User: The target is a DUF5675 domain-containing protein from Desulfovibrionaceae.

Target sequence: MRKVELIRVESTDESTLGALLVDGKSICWTLEEPWRDNQQNISCIPVGRYPIKLEYSPSRRCELWTVKDVPGRSYVRIHKGNTVDDTEGCPITGTKPGYLEGKRAVLGSREAFKVFMDAMGGSSEGVIEISYSSAKKS

Starting nanobody, numbered sequentially along the chain: QLQLVESGGGLVQAGGSLRLSCTASGSPDRMGWFRQGPGKEREFVASIALRKGRTYYVDSVKGRFTISRDNAKNTLYLQMNSLKSEDTAVYYCAARPPFDYDYYSHWGKGTRVTVSS

Predicted complex (target, then binder):
Amino acid sequence: MRKVELIRVESTDESTLGALLVDGKSICWTLEEPWRDNQQNISCIPVGRYPIKLEYSPSRRCELWTVKDVPGRSYVRIHKGNTVDDTEGCPITGTKPGYLEGKRAVLGSREAFKVFMDAMGGSSEGVIEISYSSAKKS
Amino acid sequence: QLQLVESGGGLVQAGGSLRLSCTASGSPDRMGWFRQGPGKEREFVASIALRKGRTYYVDSVKGRFTISRDNAKNTLYLQMNSLKSEDTAVYYCAARPPFDYDYYSHWGKGTRVTVSS
């Protein structure tokens, strides 16, 4: 059973940037949509602790880690992408934060996704904890 | 295979308007317009994320240029109003295929826009 942490470190009206850890090790960055009251397709999901399971995605023709038991949401999956236009409420992976076309982005998404999938290897189940970083943390 | 064909460039007086078109032969998930002025690097102008329909513009064209699409014709448009001499450039259509998240990988050959004062 894998232990995933998604720690949101930058939240704006346009996007949410986070750090992703697997079993206590820093793995990559994430980008999510801004908080929009948990609305389907346009909001990141609420903070909390959720089951996460490896499930096949017909549209992407591959297995993706899917966040389970999110109130009012389905198919919240960790996948590749660069900007919020590449997701409908899902976290997307990158090797570093940046900007594309004047928008906040994560870069190197293919590489980061591979590192994440490798770190999650050997299991099909886990727990993800989603939180915001403290304003007072150093 | 994703192919892009631009049209609509030409000579226009400052303050005038042009509409550029770009027809795609595939199913990109993002399309955009870039331009390269004389002696300058290629710069971003406008883009549209085709799944969500969100549009983006460089600040210098906001309020003057409008990007749009016609899904039935698989065609991207750039309506350019209130043209200025600094808009003189070769305009390129660019596209990102689905699941190719490392930048625009497909480019048209460009269409020339000349704005005379």
């Amino acid at each position: 059973m894998r232990k995933v942490e998604l720690i949101r470190v930058e939240s704006t009206d346009e996007s949410t940037l986070g750090a992703l850890l697997v079993d206590g090790k820093s793995i990559c960055w994430t980008l999510e949509e801004p908080w929009r009251d948990n609305q389907q397709n346009i909001s990141c999901i609420p903070v909390g602790r959720y089951p996460i399971k490896l499930e096949y995605s017909p549209s992407r023709r591959c297995e993706l880690w899917t966040v389970k038991d999110v109130p009012g949401r389905s198919y919240v999956r960790i996948h590749k992408g660069n900007t919020v236009d590449d997701t409908e409420g899902c976290p997307i992976t990158g090797t570093k934060p940046g900007y594309l076309e004047g928008k906040r982005a994560v870069l190197g998404s293919r590489e980061a996704f591979k590192v994440f999938m490798d770190a999650m290897g050997g299991s099909s189940e886990g727990v993800i904890e989603i939180s915001y970083s403290s304003a007072k943390k150093s | 295979q994703l192919q892009l064909v631009e049209s609509g460039g030409g000579l226009v007086q400052a303050g005038g308007s042009l509409r550029l078109s770009c027809t795609a032969s595939g199913s990109p998930d993002r399309m955009g317009w870039f331009r390269q002025g004389p002696g300058k690097e290629r710069e971003f102008v406008a883009s549209i994320a085709l799944r969500k329909g969100r549009t983006y513009y460089v600040d210098s064209v906001k309020g003057r240029f409008t990007i749009s699409r016609d899904n039935a014709k698989n065609t991207l448009y750039l309506q350019m109003n209130s043209l200025k001499s600094e808009d003189t450039a070769v305009y390129y259509c660019a596209a990102r295929p689905p699941f190719d998240y490392d930048y625009y990988s497909h480019w048209g050959k460009g269409t020339r826009v000349t704005v005379s004062s």

Every contact and binding outcome here comes from predicted structures, with nothing measured. What does Y101K do in the binder?

Advisor: Y101K makes a poorer predicted binder. The binder's Tyr101 hydrogen-bonds to target Arg60 and rests against Lys80, Gly81 and Asp86. With lysine, the model finds no reliable placement, possibly because a positive charge is unwelcome beside the target's Arg60 and Lys80.

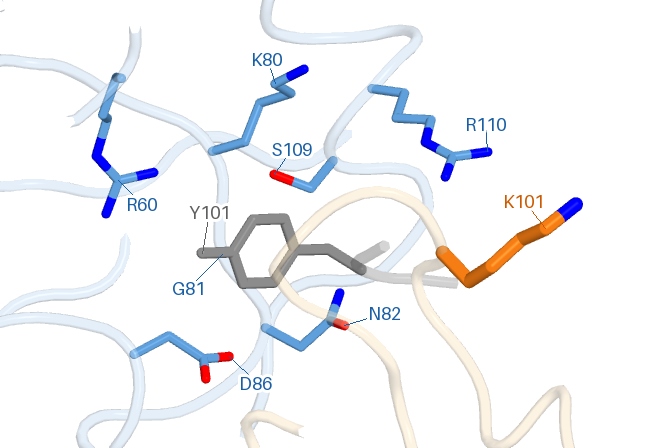
Y101K overlaid on the parent's pose, with the old side chain gray, the new one orange and target residues, including Arg60, Lys80 and Asp86, blue. Here and below, any dashes link polar atoms that lie close in one sampled model; some don't hold up in repeat predictions, and the text doesn't count them.

User: What about R96S?

Advisor: R96S scores about level with the parent sequence, which is retained. Binder Arg96 makes a hydrogen bond to target Asn82 and a salt bridge to Asp86, whereas serine has no lasting contact. The binder's Arg30 shifts its salt bridges from target Asp85 and Glu101 to Asp86, which may partly compensate.

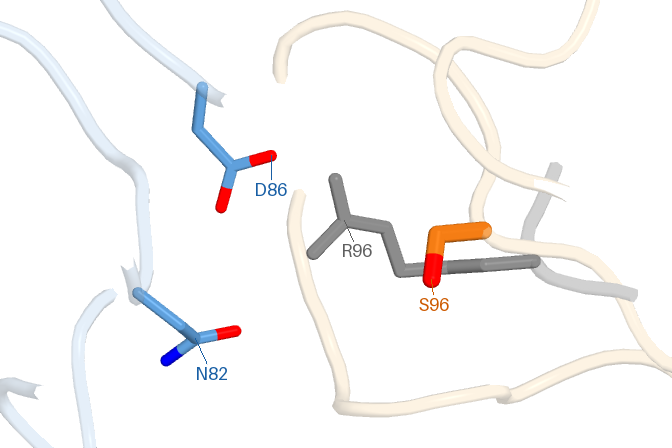
R96S with target Asn82 and Asp86.

User: How does S105R fare?

Advisor: This mutant is superior by the score and becomes the parent sequence. Binder Ser105 has no stable contact, and the arginine sits near target Arg110, a pairing of like charges that cannot itself explain the gain. The benefit may be indirect: although two contacts elsewhere disappear, binder Asp102 gains hydrogen bonds to target Asn82 and the Gly108 backbone, and settles against Ser109.

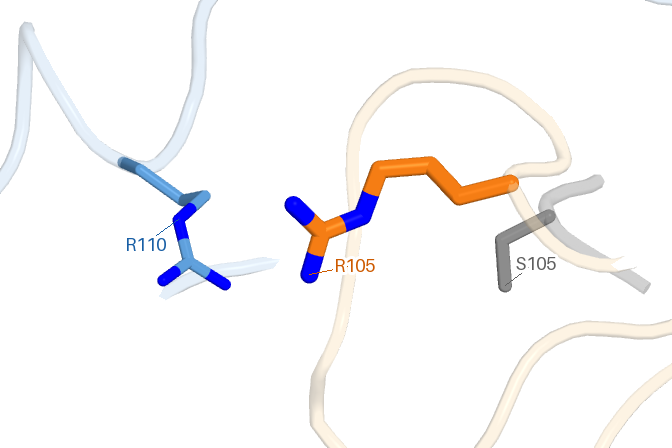
S105R with target Arg110.

User: What happens with R30E?

Advisor: R30E is predicted to weaken binding greatly. Binder Arg30 forms salt bridges with target Asp85 and Glu101, and the mutant cannot be placed with confidence. Glutamate probably turns attraction to these two acidic residues into repulsion.

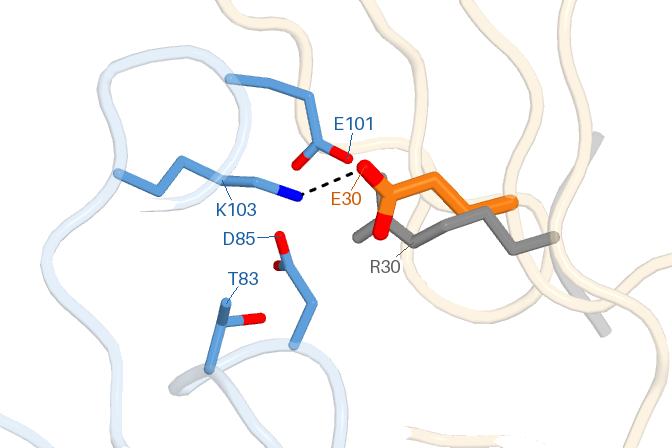
R30E with target Thr83, Asp85, Glu101 and Lys103.

User: And Y101N?

Advisor: Y101N scores far below the parent sequence. The binder's tyrosine lies across target Lys80, Gly81 and Asp86 and hydrogen-bonds to Arg60, while asparagine yields no dependable complex. A small polar amide is probably a poor substitute for the ring's nonpolar surface.

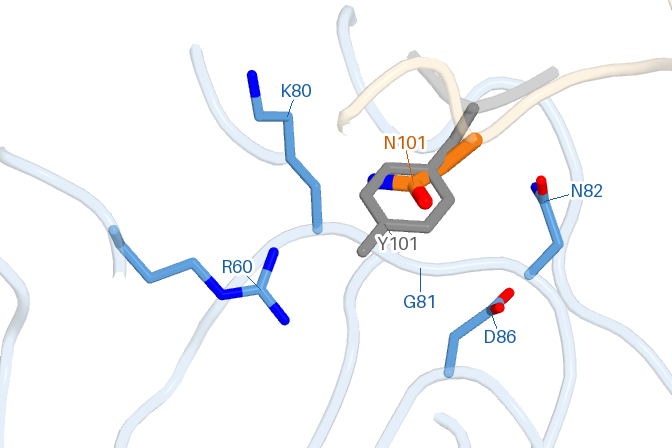
Y101N with target Arg60, Lys80, Gly81 and Asp86.

User: What does Y101R do at that position?

Advisor: By the model, it is much less likely to bind. Arginine keeps the packing against target Lys80, Gly81 and Asp86 and adds a salt bridge to Asp86. However, the hydrogen bond to target Arg60 gives way to neighboring positive charges, and binder Asp102 loses its backbone hydrogen bond to target Asn82 as Arg101 gains one. These costs appear to outweigh the new salt bridge.

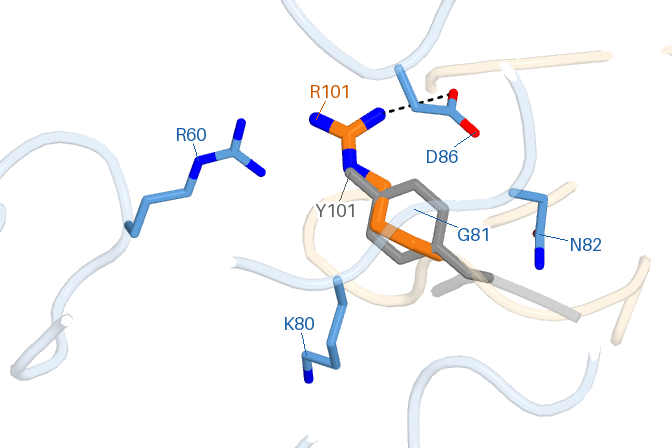
Y101R with target Arg60, Lys80, Asn82 and Asp86.

User: How does R96Y compare with the parent sequence?

Advisor: It is a far poorer predicted binder. The mutation removes binder Arg96's salt bridge to target Asp86, and the docking becomes uncertain. Since serine gives up the same bridge at no clear cost, the likelier problem is fitting a bulky, rigid ring here.

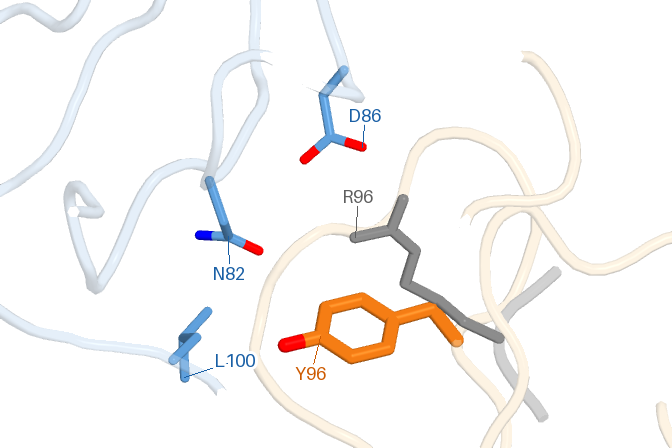
R96Y with target Asn82, Asp86 and Leu100.

User: What is the result of Y104L?

Advisor: Y104L is far inferior by the score. Binder Tyr104 both leans on target Glu101 and hydrogen-bonds to it, but leucine, shorter and without a hydroxyl, only grazes it. Binder Asp102 also loses hydrogen bonds to target Asn82 and Gly108. New packing by binder Tyr103 against target Leu100 and Glu101 apparently cannot make up the difference.

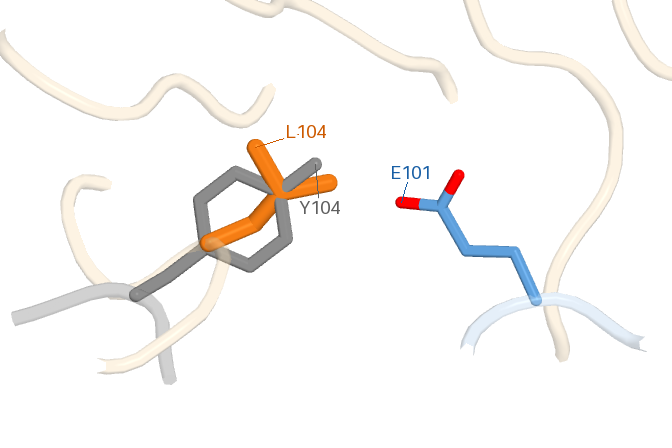
Y104L with target Glu101.

User: And S47R?

Advisor: Predicted binding weakens sharply. Binder Ser47 hydrogen-bonds to target Glu101, and with arginine the model settles on no convincing arrangement. The positive charge might seem to suit a glutamate, but there is probably too little room for so long a side chain.

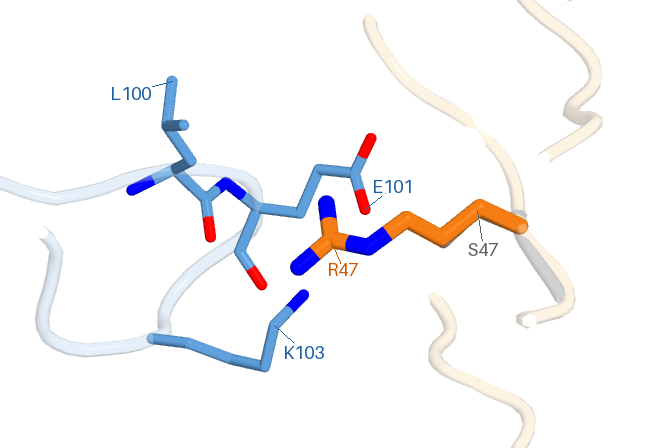
S47R overlaid on the parent's pose, with target Leu100, Glu101 and Lys103.

User: What does F99G do?

Advisor: F99G scores below the parent sequence. Binder Phe99 lies against target Arg60, whereas glycine only brushes target Arg110. Binder Asp102 also loses contacts with target Ser109 and the Arg110 backbone. Removing the ring takes away packing surface and may loosen the binder's loop.

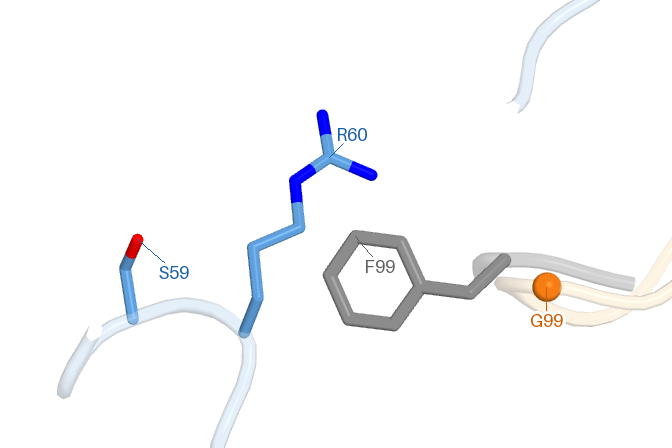
F99G with target Ser59 and Arg60.

User: How about G53N?

Advisor: G53N is a better predicted binder and joins S105R in the parent sequence. Neither glycine nor asparagine makes a persistent target contact here, between the binder's Lys52 and Arg54, so the contacts do not explain the gain.

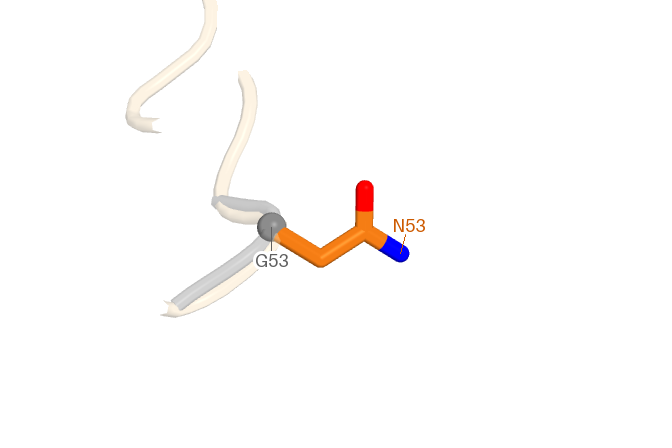
G53N, with no target residue close enough to be drawn.

User: What does R30E do in this background?

Advisor: The mutant is again far less likely to bind, by the model. Binder Arg30 still bridges target Asp85 and Glu101 in the parent sequence, and reversing its charge leaves no trustworthy pose. Repulsion from that acidic pair remains the likely cause.

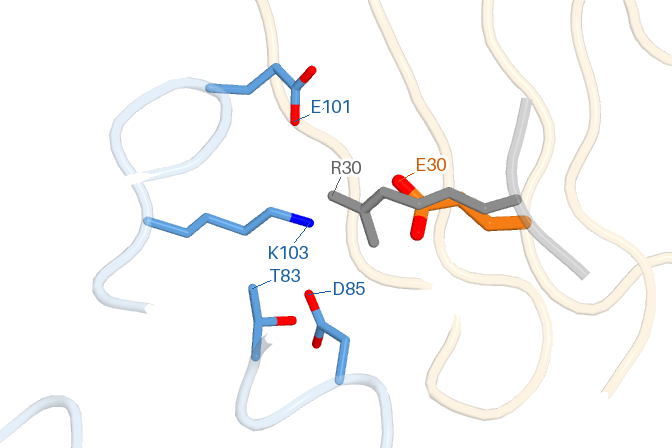
R30E with target Asp85, Glu101 and their neighbors Thr83 and Lys103.

User: What about D102T?

Advisor: D102T is inferior by the score. Binder Asp102 hydrogen-bonds to target Asn82 and to the backbone of Gly108, Ser109 and Arg110, where a helix begins. Threonine retains only a faint contact with target Arg110. A carboxylate suits the exposed backbone NH groups at the start of a helix, a role that threonine seems unable to fill here.

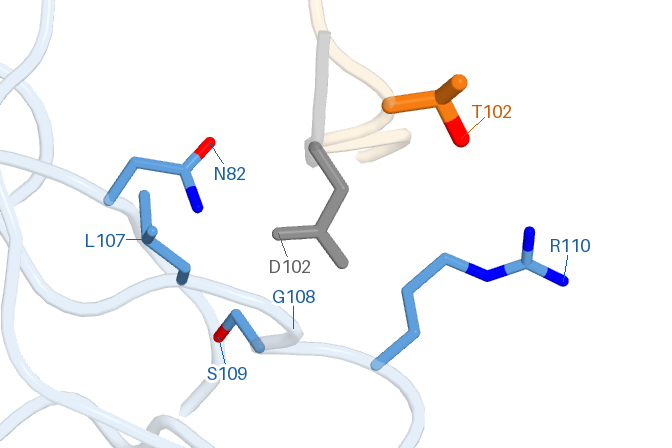
D102T with target Asn82, Gly108, Ser109 and Arg110.

User: And D102S?

Advisor: This mutation is also predicted to weaken binding. Serine makes a hydrogen bond to target Arg110 but lacks aspartate's network with target Asn82, Gly108 and Ser109. That both hydroxyl side chains fall short suggests the site favors the charge and geometry of a carboxylate.

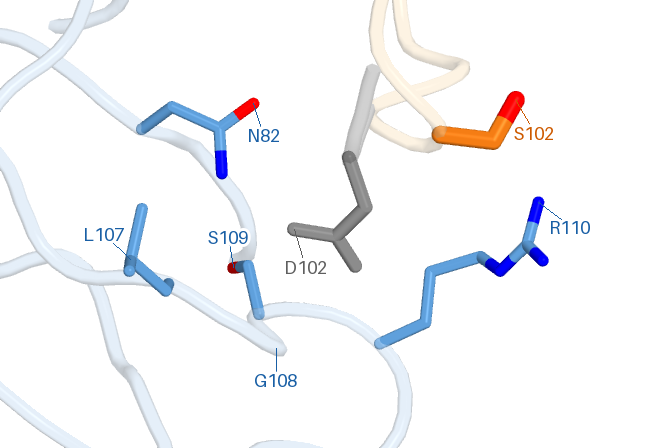
D102S with target Asn82, Gly108, Ser109 and Arg110.

User: How does R105D turn out?

Advisor: It scores below the parent sequence. Binder Arg105 sits near the like charge of target Arg110, and aspartate converts this into a salt bridge, which looks favorable in isolation. Meanwhile, binder Tyr101 loses its hydrogen bond to target Arg60. The contacts do not clearly account for the decline.

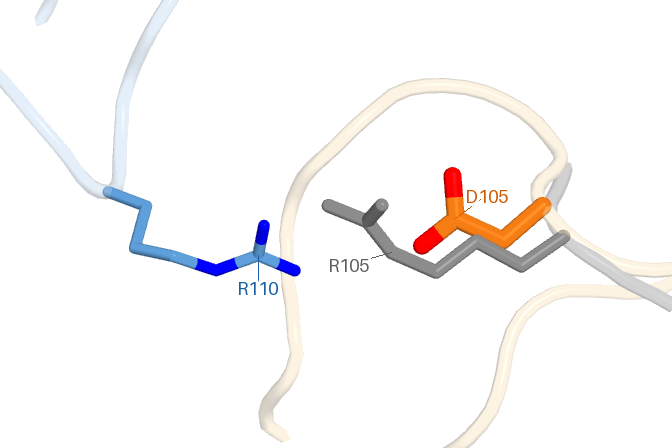
R105D with target Arg110.

User: What does F99G do now that the binder has Asn53?

Advisor: It remains a poorer predicted binder. Phe99 of the binder now rests on target Ser59 as well as Arg60, and glycine leaves just a glancing contact with target Arg110. The hydrogen bond from binder Tyr56 to target Lys103 also disappears. Lost ring packing is again a plausible cause.

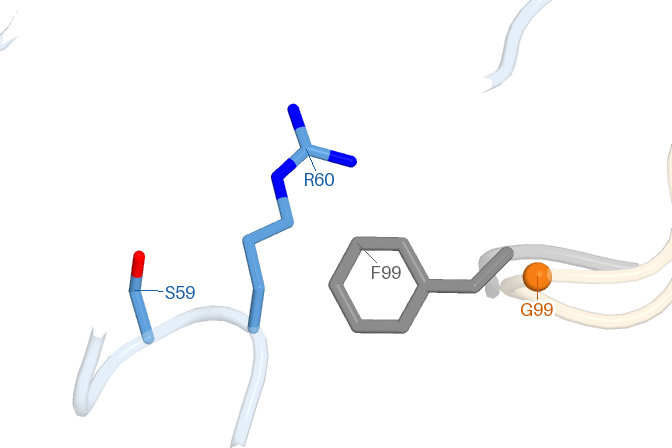
F99G beside target Ser59 and Arg60.

User: What happens with Y101V?

Advisor: Y101V is more likely to bind, by the model, and is carried into the parent sequence. Valine gives up tyrosine's hydrogen bond to target Arg60 and its contact with Asp86, keeps the packing against target Lys80 and Gly81, and adds Ser109 and Arg110. Given the results for lysine, asparagine and arginine, this position seems to need nonpolar packing surface more than a hydrogen bond.

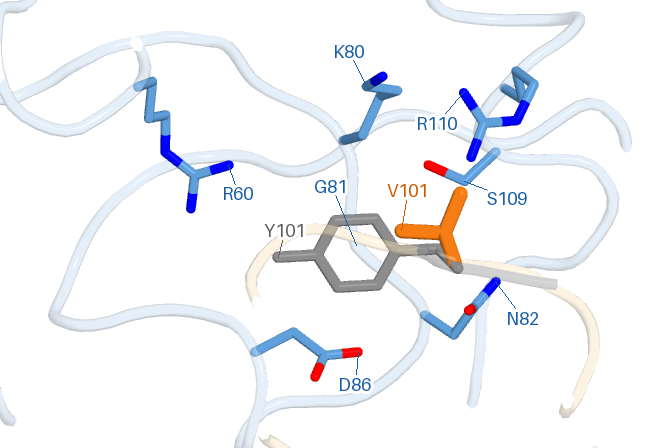
Y101V with target Arg60, Lys80, Gly81, Ser109 and Arg110.

User: And F99E?

Advisor: By the score, F99E is inferior to the parent sequence. Binder Phe99's packing against target Ser59 and Arg60 is lost, and glutamate makes only marginal contact with target Lys80 and Arg110. It forms no salt bridge despite these basic neighbors, suggesting that a flat ring serves better here than an opposite charge.

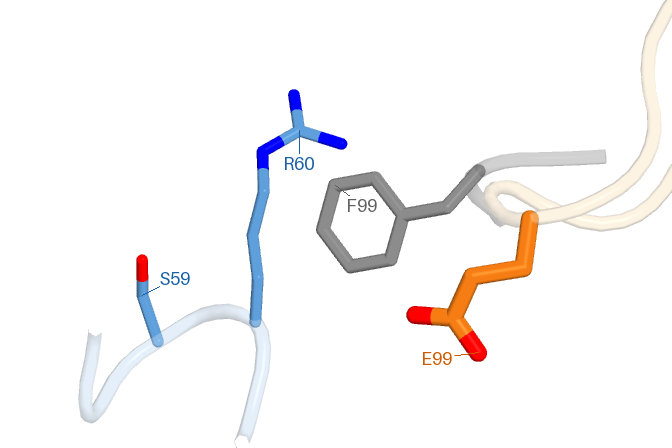
F99E with target Ser59 and Arg60.

User: Which design is best overall?

Advisor: The design combining G53N, Y101V and S105R scores far above the starting nanobody, and its interface is predicted with confidence.

Its sequence is: QLQLVESGGGLVQAGGSLRLSCTASGSPDRMGWFRQGPGKEREFVASIALRKNRTYYVDSVKGRFTISRDNAKNTLYLQMNSLKSEDTAVYYCAARPPFDVDYYRHWGKGTRVTVSS

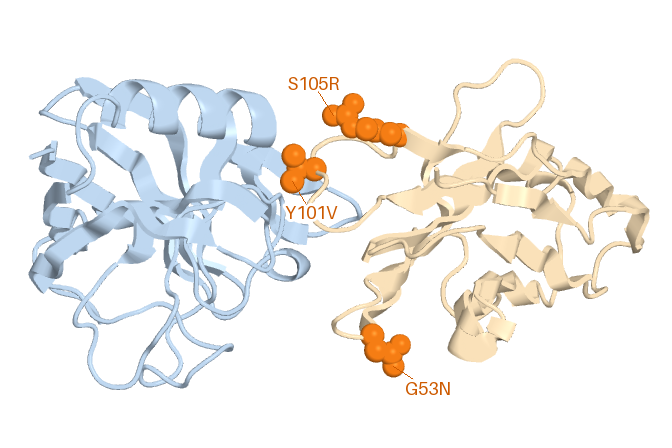
The whole final complex, with the target pale blue, the binder pale orange and the side chains that differ from the start as orange spheres.

User: What does this target want from a binder?

Advisor: The predictions favor positive charges and hydrogen-bond donors facing the target's acidic residues. Binder Arg30 bridges target Asp85 and Glu101, while the binder's small Ser47 and aromatic Tyr104 hydrogen-bond to that same glutamate. Binder Arg51, Lys52 and Arg54 pair with target Glu88, Glu33 and Asp85, respectively, though no mutation tests them.

In the binder's long loop, the model prefers an aromatic ring at 99 against target Ser59 and Arg60, a compact nonpolar valine at 101, and aspartate at 102 to meet the start of the target's helix. Binder Asn53 and Arg105 are favored for less clear reasons.

The predictions argue against an acid at binder position 30, arginine at 47, tyrosine at 96, glycine or glutamate at 99, basic residues or asparagine at 101, serine or threonine at 102, and leucine at 104. An added salt bridge is not enough on its own: Y101R and R105D each gain one, yet both are predicted to weaken binding.